# Nanobody variants against the RCK domain of BPP1579

The target is the RCK C-terminal domain of BPP1579, an uncharacterized transporter from Bordetella parapertussis. The site is a face of β-strands and neighbouring loops, mixing nonpolar and charged side chains.

Target sequence: PNVDDAGLTAFHPFDLRAYRVENPESIGKTVQQFRTRFPQYQVVNVERGDQLLGPSAETVLQQGDVVALGGRLEEMTANMGMLGPE

Starting nanobody (VHH, 120 residues): QVQLQESGGGLVQPGGSLRLSCAASGFTEDGSSFYWVRQAPEKGLEWVSTIYEDGMKKYYKDSVKGRFTVSRDNAKNTLYLQMNSLKPEDAAQYYCATIKREHEKIYAYRGQGTQVTVSS

Computed backbone of the complex, before any changes:
Amino acid sequence: PNVDDAGLTAFHPFDLRAYRVENPESIGKTVQQFRTRFPQYQVVNVERGDQLLGPSAETVLQQGDVVALGGRLEEMTANMGMLGPE
Amino acid sequence: QVQLQESGGGLVQPGGSLRLSCAASGFTEDGSSFYWVRQAPEKGLEWVSTIYEDGMKKYYKDSVKGRFTVSRDNAKNTLYLQMNSLKPEDAAQYYCATIKREHEKIYAYRGQGTQVTVSS
């Protein structure tokens, strides 16, 4: 991510990252199913091509979607790959 | 270089209102979509609202629907979050954020945040 941590004055222990959906275990699952399995993350948005689908619970993840996730920094680094690569 | 700067936070009583602003600079295009997220002390990040690049589509977390309104002024590259009927559980550091695509990489940006405090 290109977040400039040197500019953070409040020392916030979280990160925001975006991932491309390529993991077969996530393809075909809804955003709600993802949230249930990984409650430590916040789904901020789902993008499909040029469309912003939003973080709607009913959205079904497809290969190639881009999911923006937020979470505590240590949790973001510990579970990379659950959706796909950055 | 994308830079985001939030402002407008402060102390308000329950039921009160605040309007947050997010000034964006460093964009080469006006097509970016923006998010409001928040984090209370020692808690995880929570999504609040999303506004699409054209300002027509807006999404809200269920607990803030009807109380919060997101908007943007593309001429000023500024995002707003109008917060009405504030509750103690809305108290948090609020951040604006955006996602930008460059080639096959996707980058997330956020500002330093602005504090909203709701006291009884």

All structures and binding effects here are computed, not measured. Numbering is sequential along each chain, not by an antibody scheme, and residues are the binder's unless marked as the target's. Each design modifies the current lead, initially the starting nanobody.

## Design 1: Arg101His

CDR3 takes histidine in place of Arg101, whose contacts are unknown because the starting nanobody cannot be reliably placed on the target. Modeling suggests that the binder retains about the same affinity. Placement stays uncertain, and the replacement is dropped.

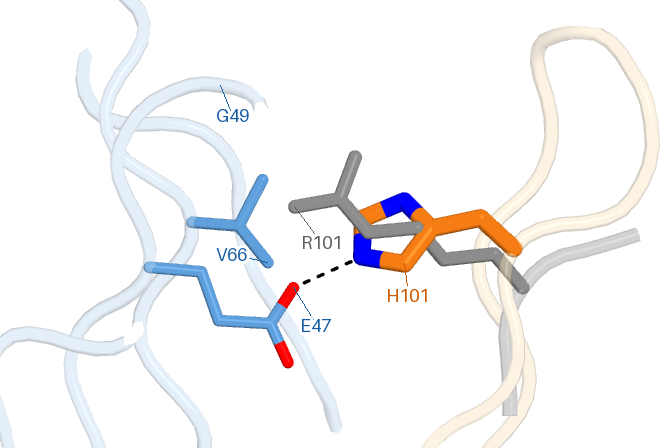
Arg101His is shown near target Glu47, Gly49 and Val66, with the old side chain gray, the new one orange and target residues blue. These views use one predicted model apiece and draw its polar contacts as dashes; some don't hold up in repeat predictions, and the text doesn't count them.

## Design 2: Tyr35Met, Ile99Tyr

This design has methionine in place of Tyr35 (CDR1) and tyrosine in place of Ile99 (CDR3), positions without known partners. It is predicted to bind about as tightly as the current lead. No dependable interface appears, and neither replacement is kept.

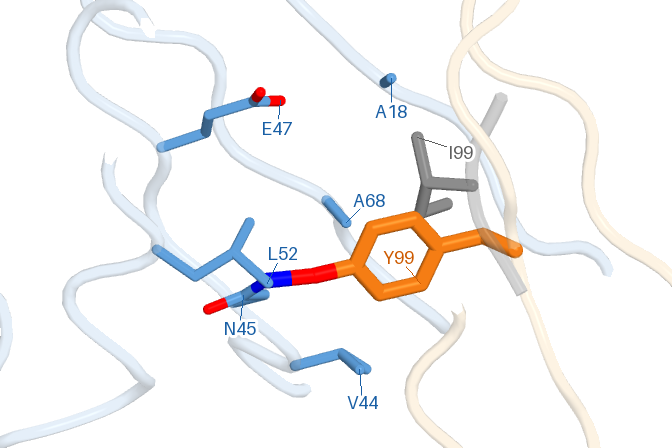
Ile99Tyr is shown with target Ala18, Val44, Asn45, Glu47, Leu52 and Ala68.

## Design 3: Tyr107Asn

CDR3 carries asparagine in place of Tyr107, whose contacts are undefined. Predicted binding after the replacement: essentially unchanged. The pose remains unresolved, and the current lead stands.

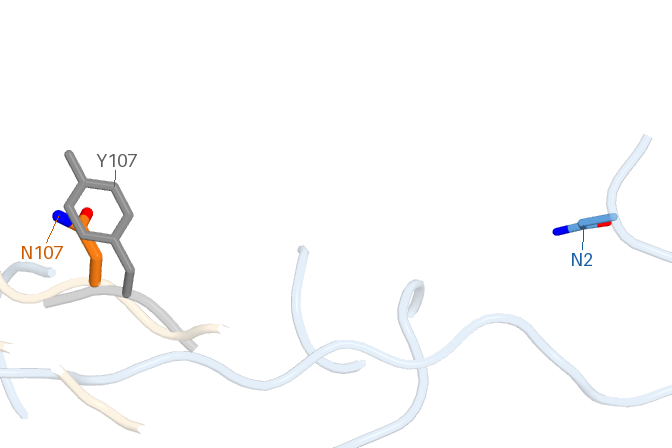
Tyr107Asn is shown with target Asn2.

## Design 4: Ser33Asn, Arg101Ile, Glu104Gly, Ala108Arg

CDR1 takes asparagine in place of Ser33, while CDR3 takes isoleucine in place of Arg101, glycine in place of Glu104 and arginine in place of Ala108. None has established contacts. Modeling suggests that the binder loses affinity. No trustworthy structure explains why, and the set is dropped.

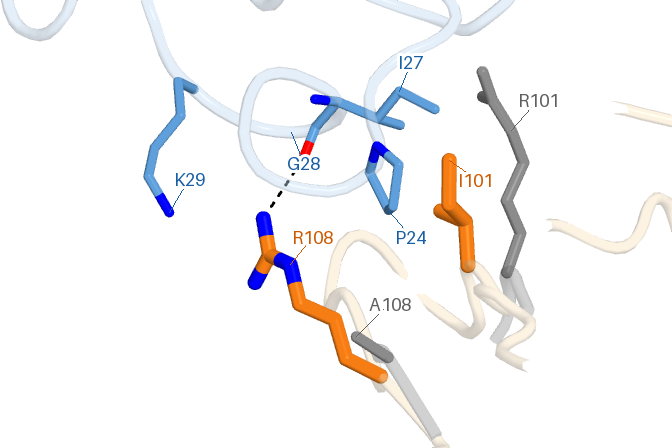
Ala108Arg and Arg101Ile appear with target Pro24, Ile27, Gly28 and Lys29, the old binder superimposed on the new pose.

## Design 5: Met56Arg, Ile106Val

Arginine goes in place of Met56 (CDR2) and valine in place of Ile106 (CDR3), both without assigned partners. This binder is expected to bind about as tightly as the current lead. Its placement is still doubtful, and neither replacement carries forward.

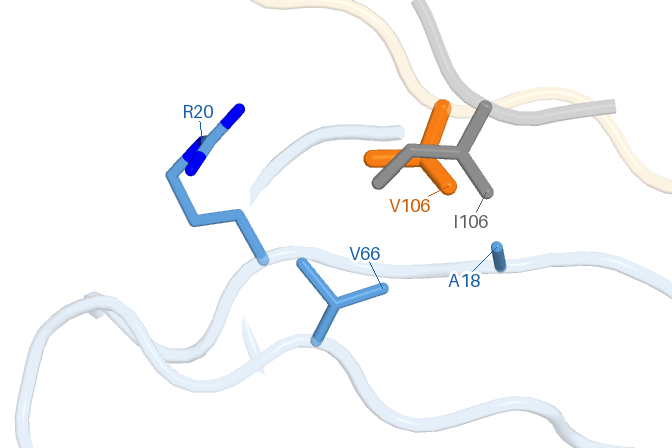
Ile106Val is shown with target Ala18, Arg20 and Val66.

## Design 6: Ser33Phe, Tyr35His, Thr50Met, Tyr52Trp

CDR1 has phenylalanine in place of Ser33 and histidine in place of Tyr35; CDR2 has methionine in place of Thr50 and tryptophan in place of Tyr52. The old contacts are unknown. Computed binding: reduced. The unsettled pose offers no reason, and the current lead stays.

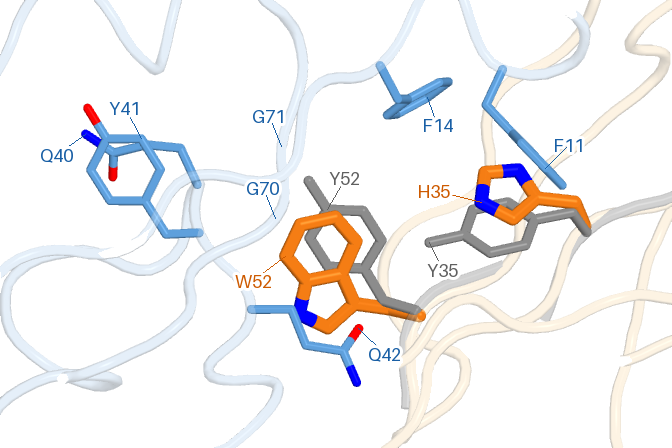
Tyr52Trp and Tyr35His appear with target Phe11, Phe14, Tyr41 and Gln42, the old binder overlaid on the new pose.

## Design 7: Arg101Lys, Glu104Gly

CDR3 takes lysine in place of Arg101 and glycine in place of Glu104, neither with defined contacts. Modeling suggests that affinity holds roughly level. The binder still lacks a clear placement, and both are dropped.

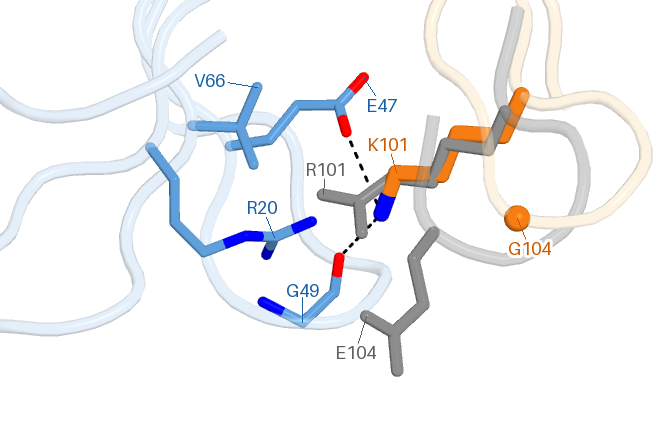
Arg101Lys and Glu104Gly appear with target Arg20, Glu47, Gly49 and Val66.

## Design 8: Tyr107Gln

CDR3 has glutamine in place of Tyr107, again without known partners. This binder is predicted to bind about as tightly as the current lead, which stands. As with asparagine, trading the ring for an amide leaves the pose uncertain.

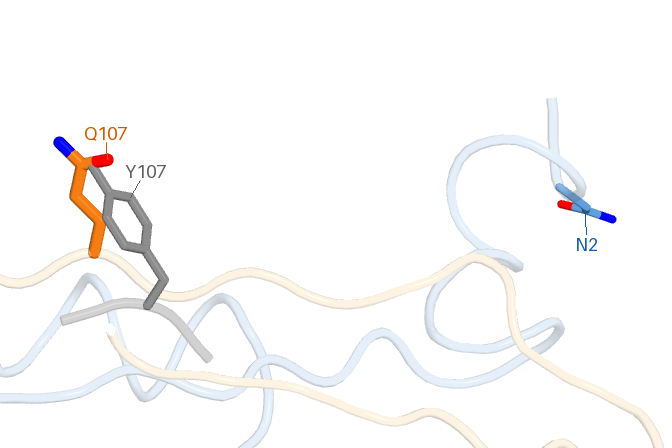
Tyr107Gln is shown with target Asn2.

## Design 9: Ser33Trp, Tyr52Arg

Tryptophan goes in place of Ser33 (CDR1) and arginine in place of Tyr52 (CDR2), neither with established contacts. Predicted binding: greatly improved. This becomes the current lead.

The binder now has a well-defined pose. Trp33 lies against target Glu47, Asp50, Gln51 and Leu52, and Arg52 forms a salt bridge with target Asp50. A broad ring beside a complementary charge plausibly anchors this target loop, though neither replacement is tested alone.

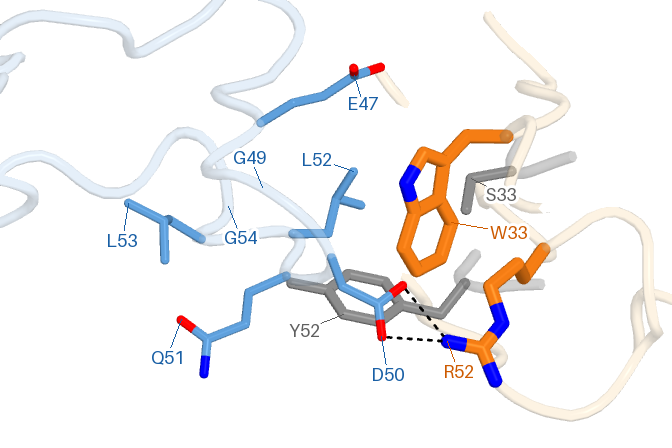
Ser33Trp and Tyr52Arg appear with target Glu47 and Gly49 through Gly54.

## Design 10: Glu104Met

CDR3 takes methionine in place of Glu104, which only grazes target Arg20 and Glu86. Modeling suggests that the binder retains similar affinity, and the replacement is not kept. Met104 just brushes target Glu86, so the position seems peripheral. Elsewhere, Pro41 meets target Phe11 and Ile106 leaves target Ala18.

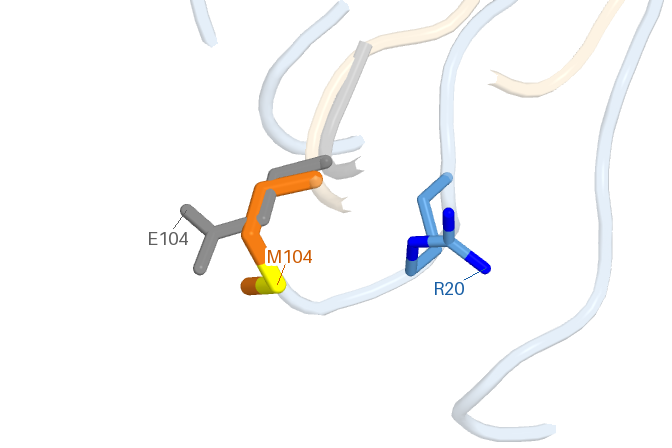
Glu104Met is shown with target Arg20.

## Design 11: Tyr35Asn, Lys57Thr, Ile106Tyr, Ala108Phe

Asparagine goes in place of Tyr35, which touches target Asn45 and Leu52 and hydrogen-bonds to target Glu47. CDR2 takes threonine in place of Lys57, which holds target Asp50 by a salt bridge and a hydrogen bond to its backbone. CDR3 takes tyrosine in place of Ile106, which rests on target Ala18, Arg20, Val66 and Glu86, and phenylalanine in place of Ala108, which meets target Leu16 and Arg17.

This binder is expected to bind far less tightly and is discarded. Its pose becomes unreliable, perhaps through lost polar bonds, crowding by the new rings, or both.

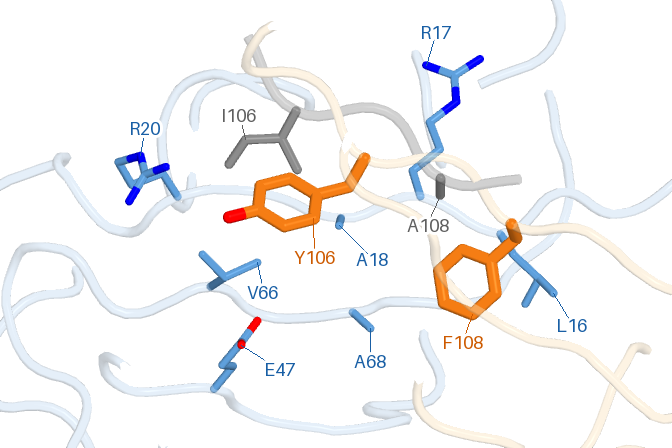
Ile106Tyr and Ala108Phe appear with target Leu16, Arg17, Ala18, Arg20 and Val66.

## Design 12: Trp33Arg, Ile99Phe

Arginine goes in place of Trp33, which covers the loop around target Asp50, and phenylalanine in place of Ile99, which touches target Ala18. Computed binding: sharply reduced. The current lead stays.

Arg33 forms salt bridges with target Glu47 and Asp50 but misses target Gln51 and Leu52. Phe99 reaches target Leu16, Arg17, Ala18 and Ala68. Among other shifts, framework Leu45 loses its backbone hydrogen bond to target Gln42. Charge pairing may not replace the indole's packing, or the larger Phe99 may displace the binder.

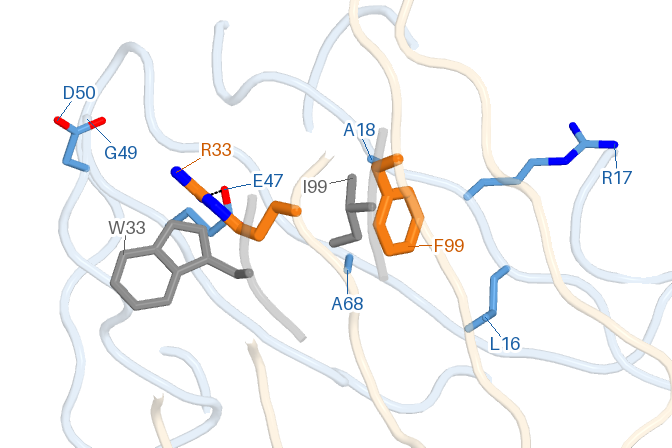
Trp33Arg and Ile99Phe appear with target Leu16, Arg17, Ala18, Glu47, Asp50 and Ala68.

## Design 13: Trp33Asn, Arg52Tyr, Ile99Phe, Arg101Tyr

Asparagine goes in place of Trp33 and tyrosine in place of Arg52, both partners of target Asp50. CDR3 takes phenylalanine in place of Ile99, next to target Ala18, and tyrosine in place of Arg101, now salt-bridged to target Glu47. Modeling suggests a large loss of affinity, and the set is dropped. No reliable pose remains, plausibly because the indole and both positive charges disappear together.

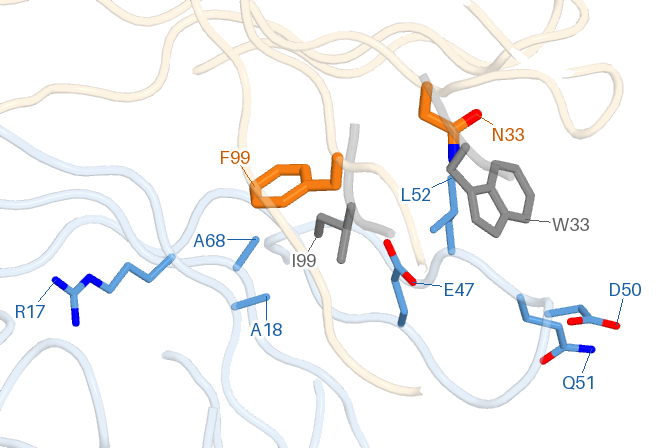
Trp33Asn and Ile99Phe appear with target Ala18, Glu47, Asp50, Gln51 and Leu52.

## Design 14: Lys57Asn

CDR2 carries asparagine in place of Lys57, which bonds to the side chain and backbone of target Asp50. This binder is predicted to bind less tightly and is not kept.

Asn57 makes no lasting contact, and Arg52 also loses its salt bridge to target Asp50. Ile99 gains contact with target Val66 and Arg110 with target His12, apparently without compensating. Asparagine probably lacks the reach and charge this loop favors.

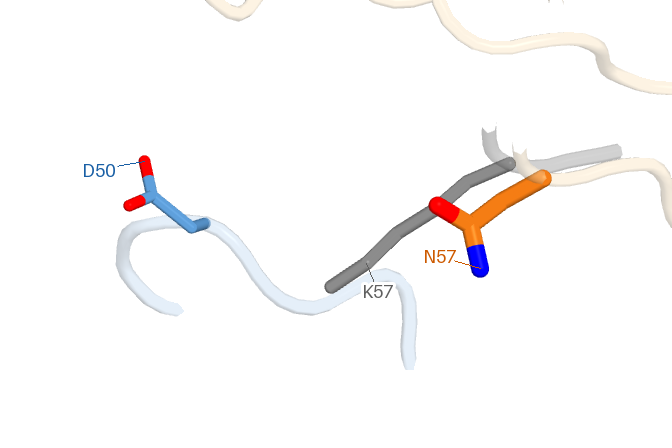
Lys57Asn is shown with target Asp50.

## Design 15: Tyr35Asn, Ile99Asn, Glu104Tyr, Ile106Leu

Asparagines go in place of Tyr35, bonded to target Glu47, and Ile99, against target Ala18. Tyrosine goes in place of the peripheral Glu104, and leucine in place of Ile106, on the patch around target Val66. Predicted binding: greatly reduced, so the current lead stands. The placement turns uncertain. Losing Tyr35, as in design 11, may contribute, but neither design isolates it.

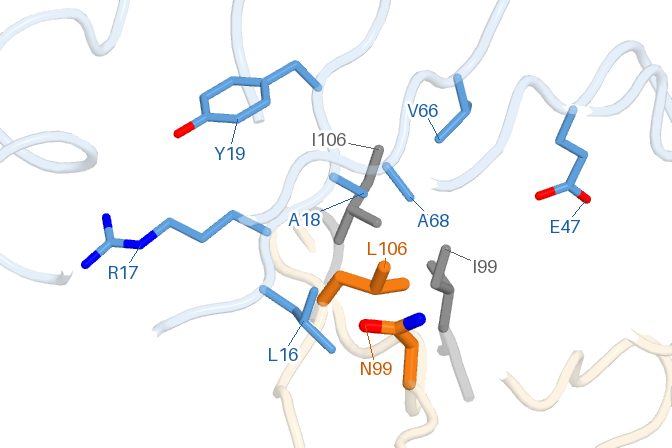
Ile106Leu and Ile99Asn appear with target Leu16 through Tyr19, Glu47, Val66 and Ala68.

## Design 16: Asp54Ser, Arg101Lys, Glu102Arg, Lys105Gly

Serine goes in place of Asp54 (CDR2) and arginine in place of Glu102 (CDR3), neither in steady contact. CDR3 also takes lysine in place of Arg101, paired with target Glu47, and glycine in place of Lys105, which skims target Glu86. Modeling suggests a slight gain in affinity, making this the current lead.

Lys101 keeps the salt bridge and adds packing against target Val66, while the other positions gain no contacts. That packing may help, as may a more positive binder facing acidic residues, but the effects cannot be separated.

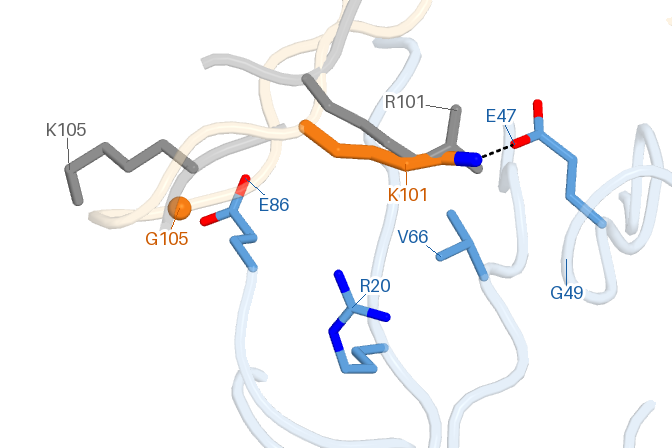
Arg101Lys and Lys105Gly appear with target Arg20, Glu47, Gly49, Val66 and Glu86.

## Design 17: Lys57Asn, Gly105Lys

Asparagine goes in place of Lys57, still bonded to target Asp50, and lysine in place of Gly105, which scarcely reaches target Glu86. This binder is expected to bind less tightly, and both are dropped.

Asn57 disengages and Lys105 stays marginal. Trp33 leaves target Asp50 and Leu45 leaves target Phe14 and Val44, although framework Gln39 and Glu42 gain contacts. Given design 14, losing Lys57 is the likelier cause.

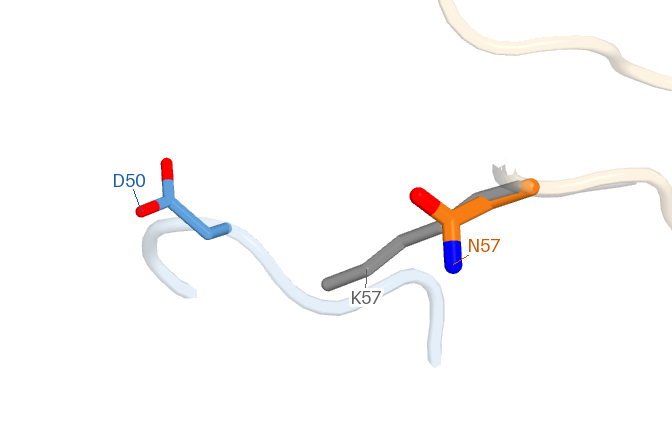
Lys57Asn is shown with target Asp50.

## Design 18: Gly55Ser

CDR2 takes serine in place of Gly55, which has no persistent target contact. Computed binding: slightly improved. This becomes the current lead.

Ser55 also stays off the target. Trp33 gains a hydrogen bond to target Glu47, while Lys57 loses its bond to the backbone of target Asp50. Any benefit is probably indirect, perhaps through the shape of CDR2.

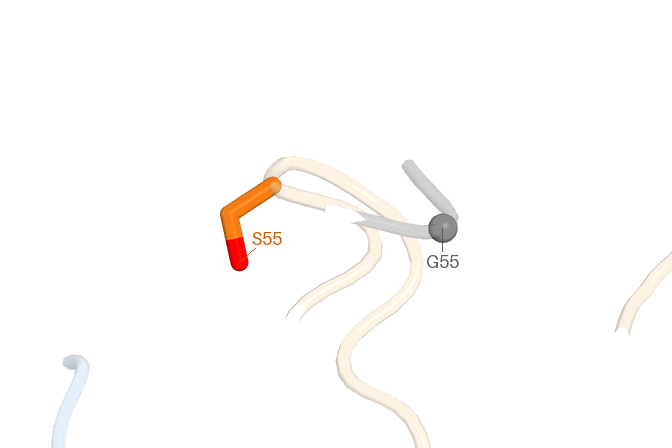
Gly55Ser is shown with the old binder overlaid on the new pose and no target residue near enough to draw.

## The final design

Design 18 ranks best overall, far above the start, with a confidently predicted interface. It carries forward Trp33, Arg52, Ser54, Ser55, Lys101, Arg102 and Gly105.

Final sequence: QVQLQESGGGLVQPGGSLRLSCAASGFTEDGSWFYWVRQAPEKGLEWVSTIRESSMKKYYKDSVKGRFTVSRDNAKNTLYLQMNSLKPEDAAQYYCATIKKRHEGIYAYRGQGTQVTVSS

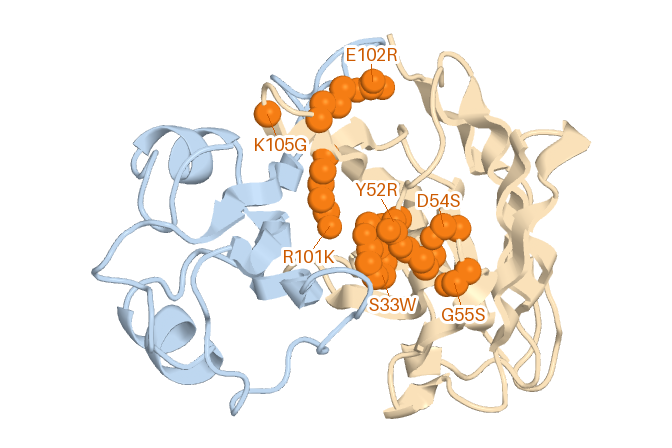
The final complex shows the target in pale blue, the binder in pale orange and side chains differing from the start as orange spheres.

## What this target wants

The predictions favor aromatic packing flanked by positive charge around target Glu47, Asp50 and Leu52. Trp33 and Tyr35 supply rings that both cover target Leu52 and hydrogen-bond to target Glu47. Long basic side chains suit the acids: Arg52 pairs with target Asp50, and Lys101 with target Glu47. Lysine is also favored over asparagine at binder position 57, although it is not among the final model's steady contacts.

Along the strands, the favored designs keep aliphatic Ile99, Ile106 and Ala108 against the stretch from target Leu16 to Arg20. The framework contributes too, with Leu45, Tyr95 and Arg110 around target Phe14, and Trp47 over target Val44 and Leu52.

The predictions disfavor combinations that remove the rings at binder positions 33 or 35, strip positive charge facing target Asp50, or put bulky aromatics at binder positions 99, 106 or 108. Most of this evidence comes from grouped replacements, so each residue's share remains uncertain.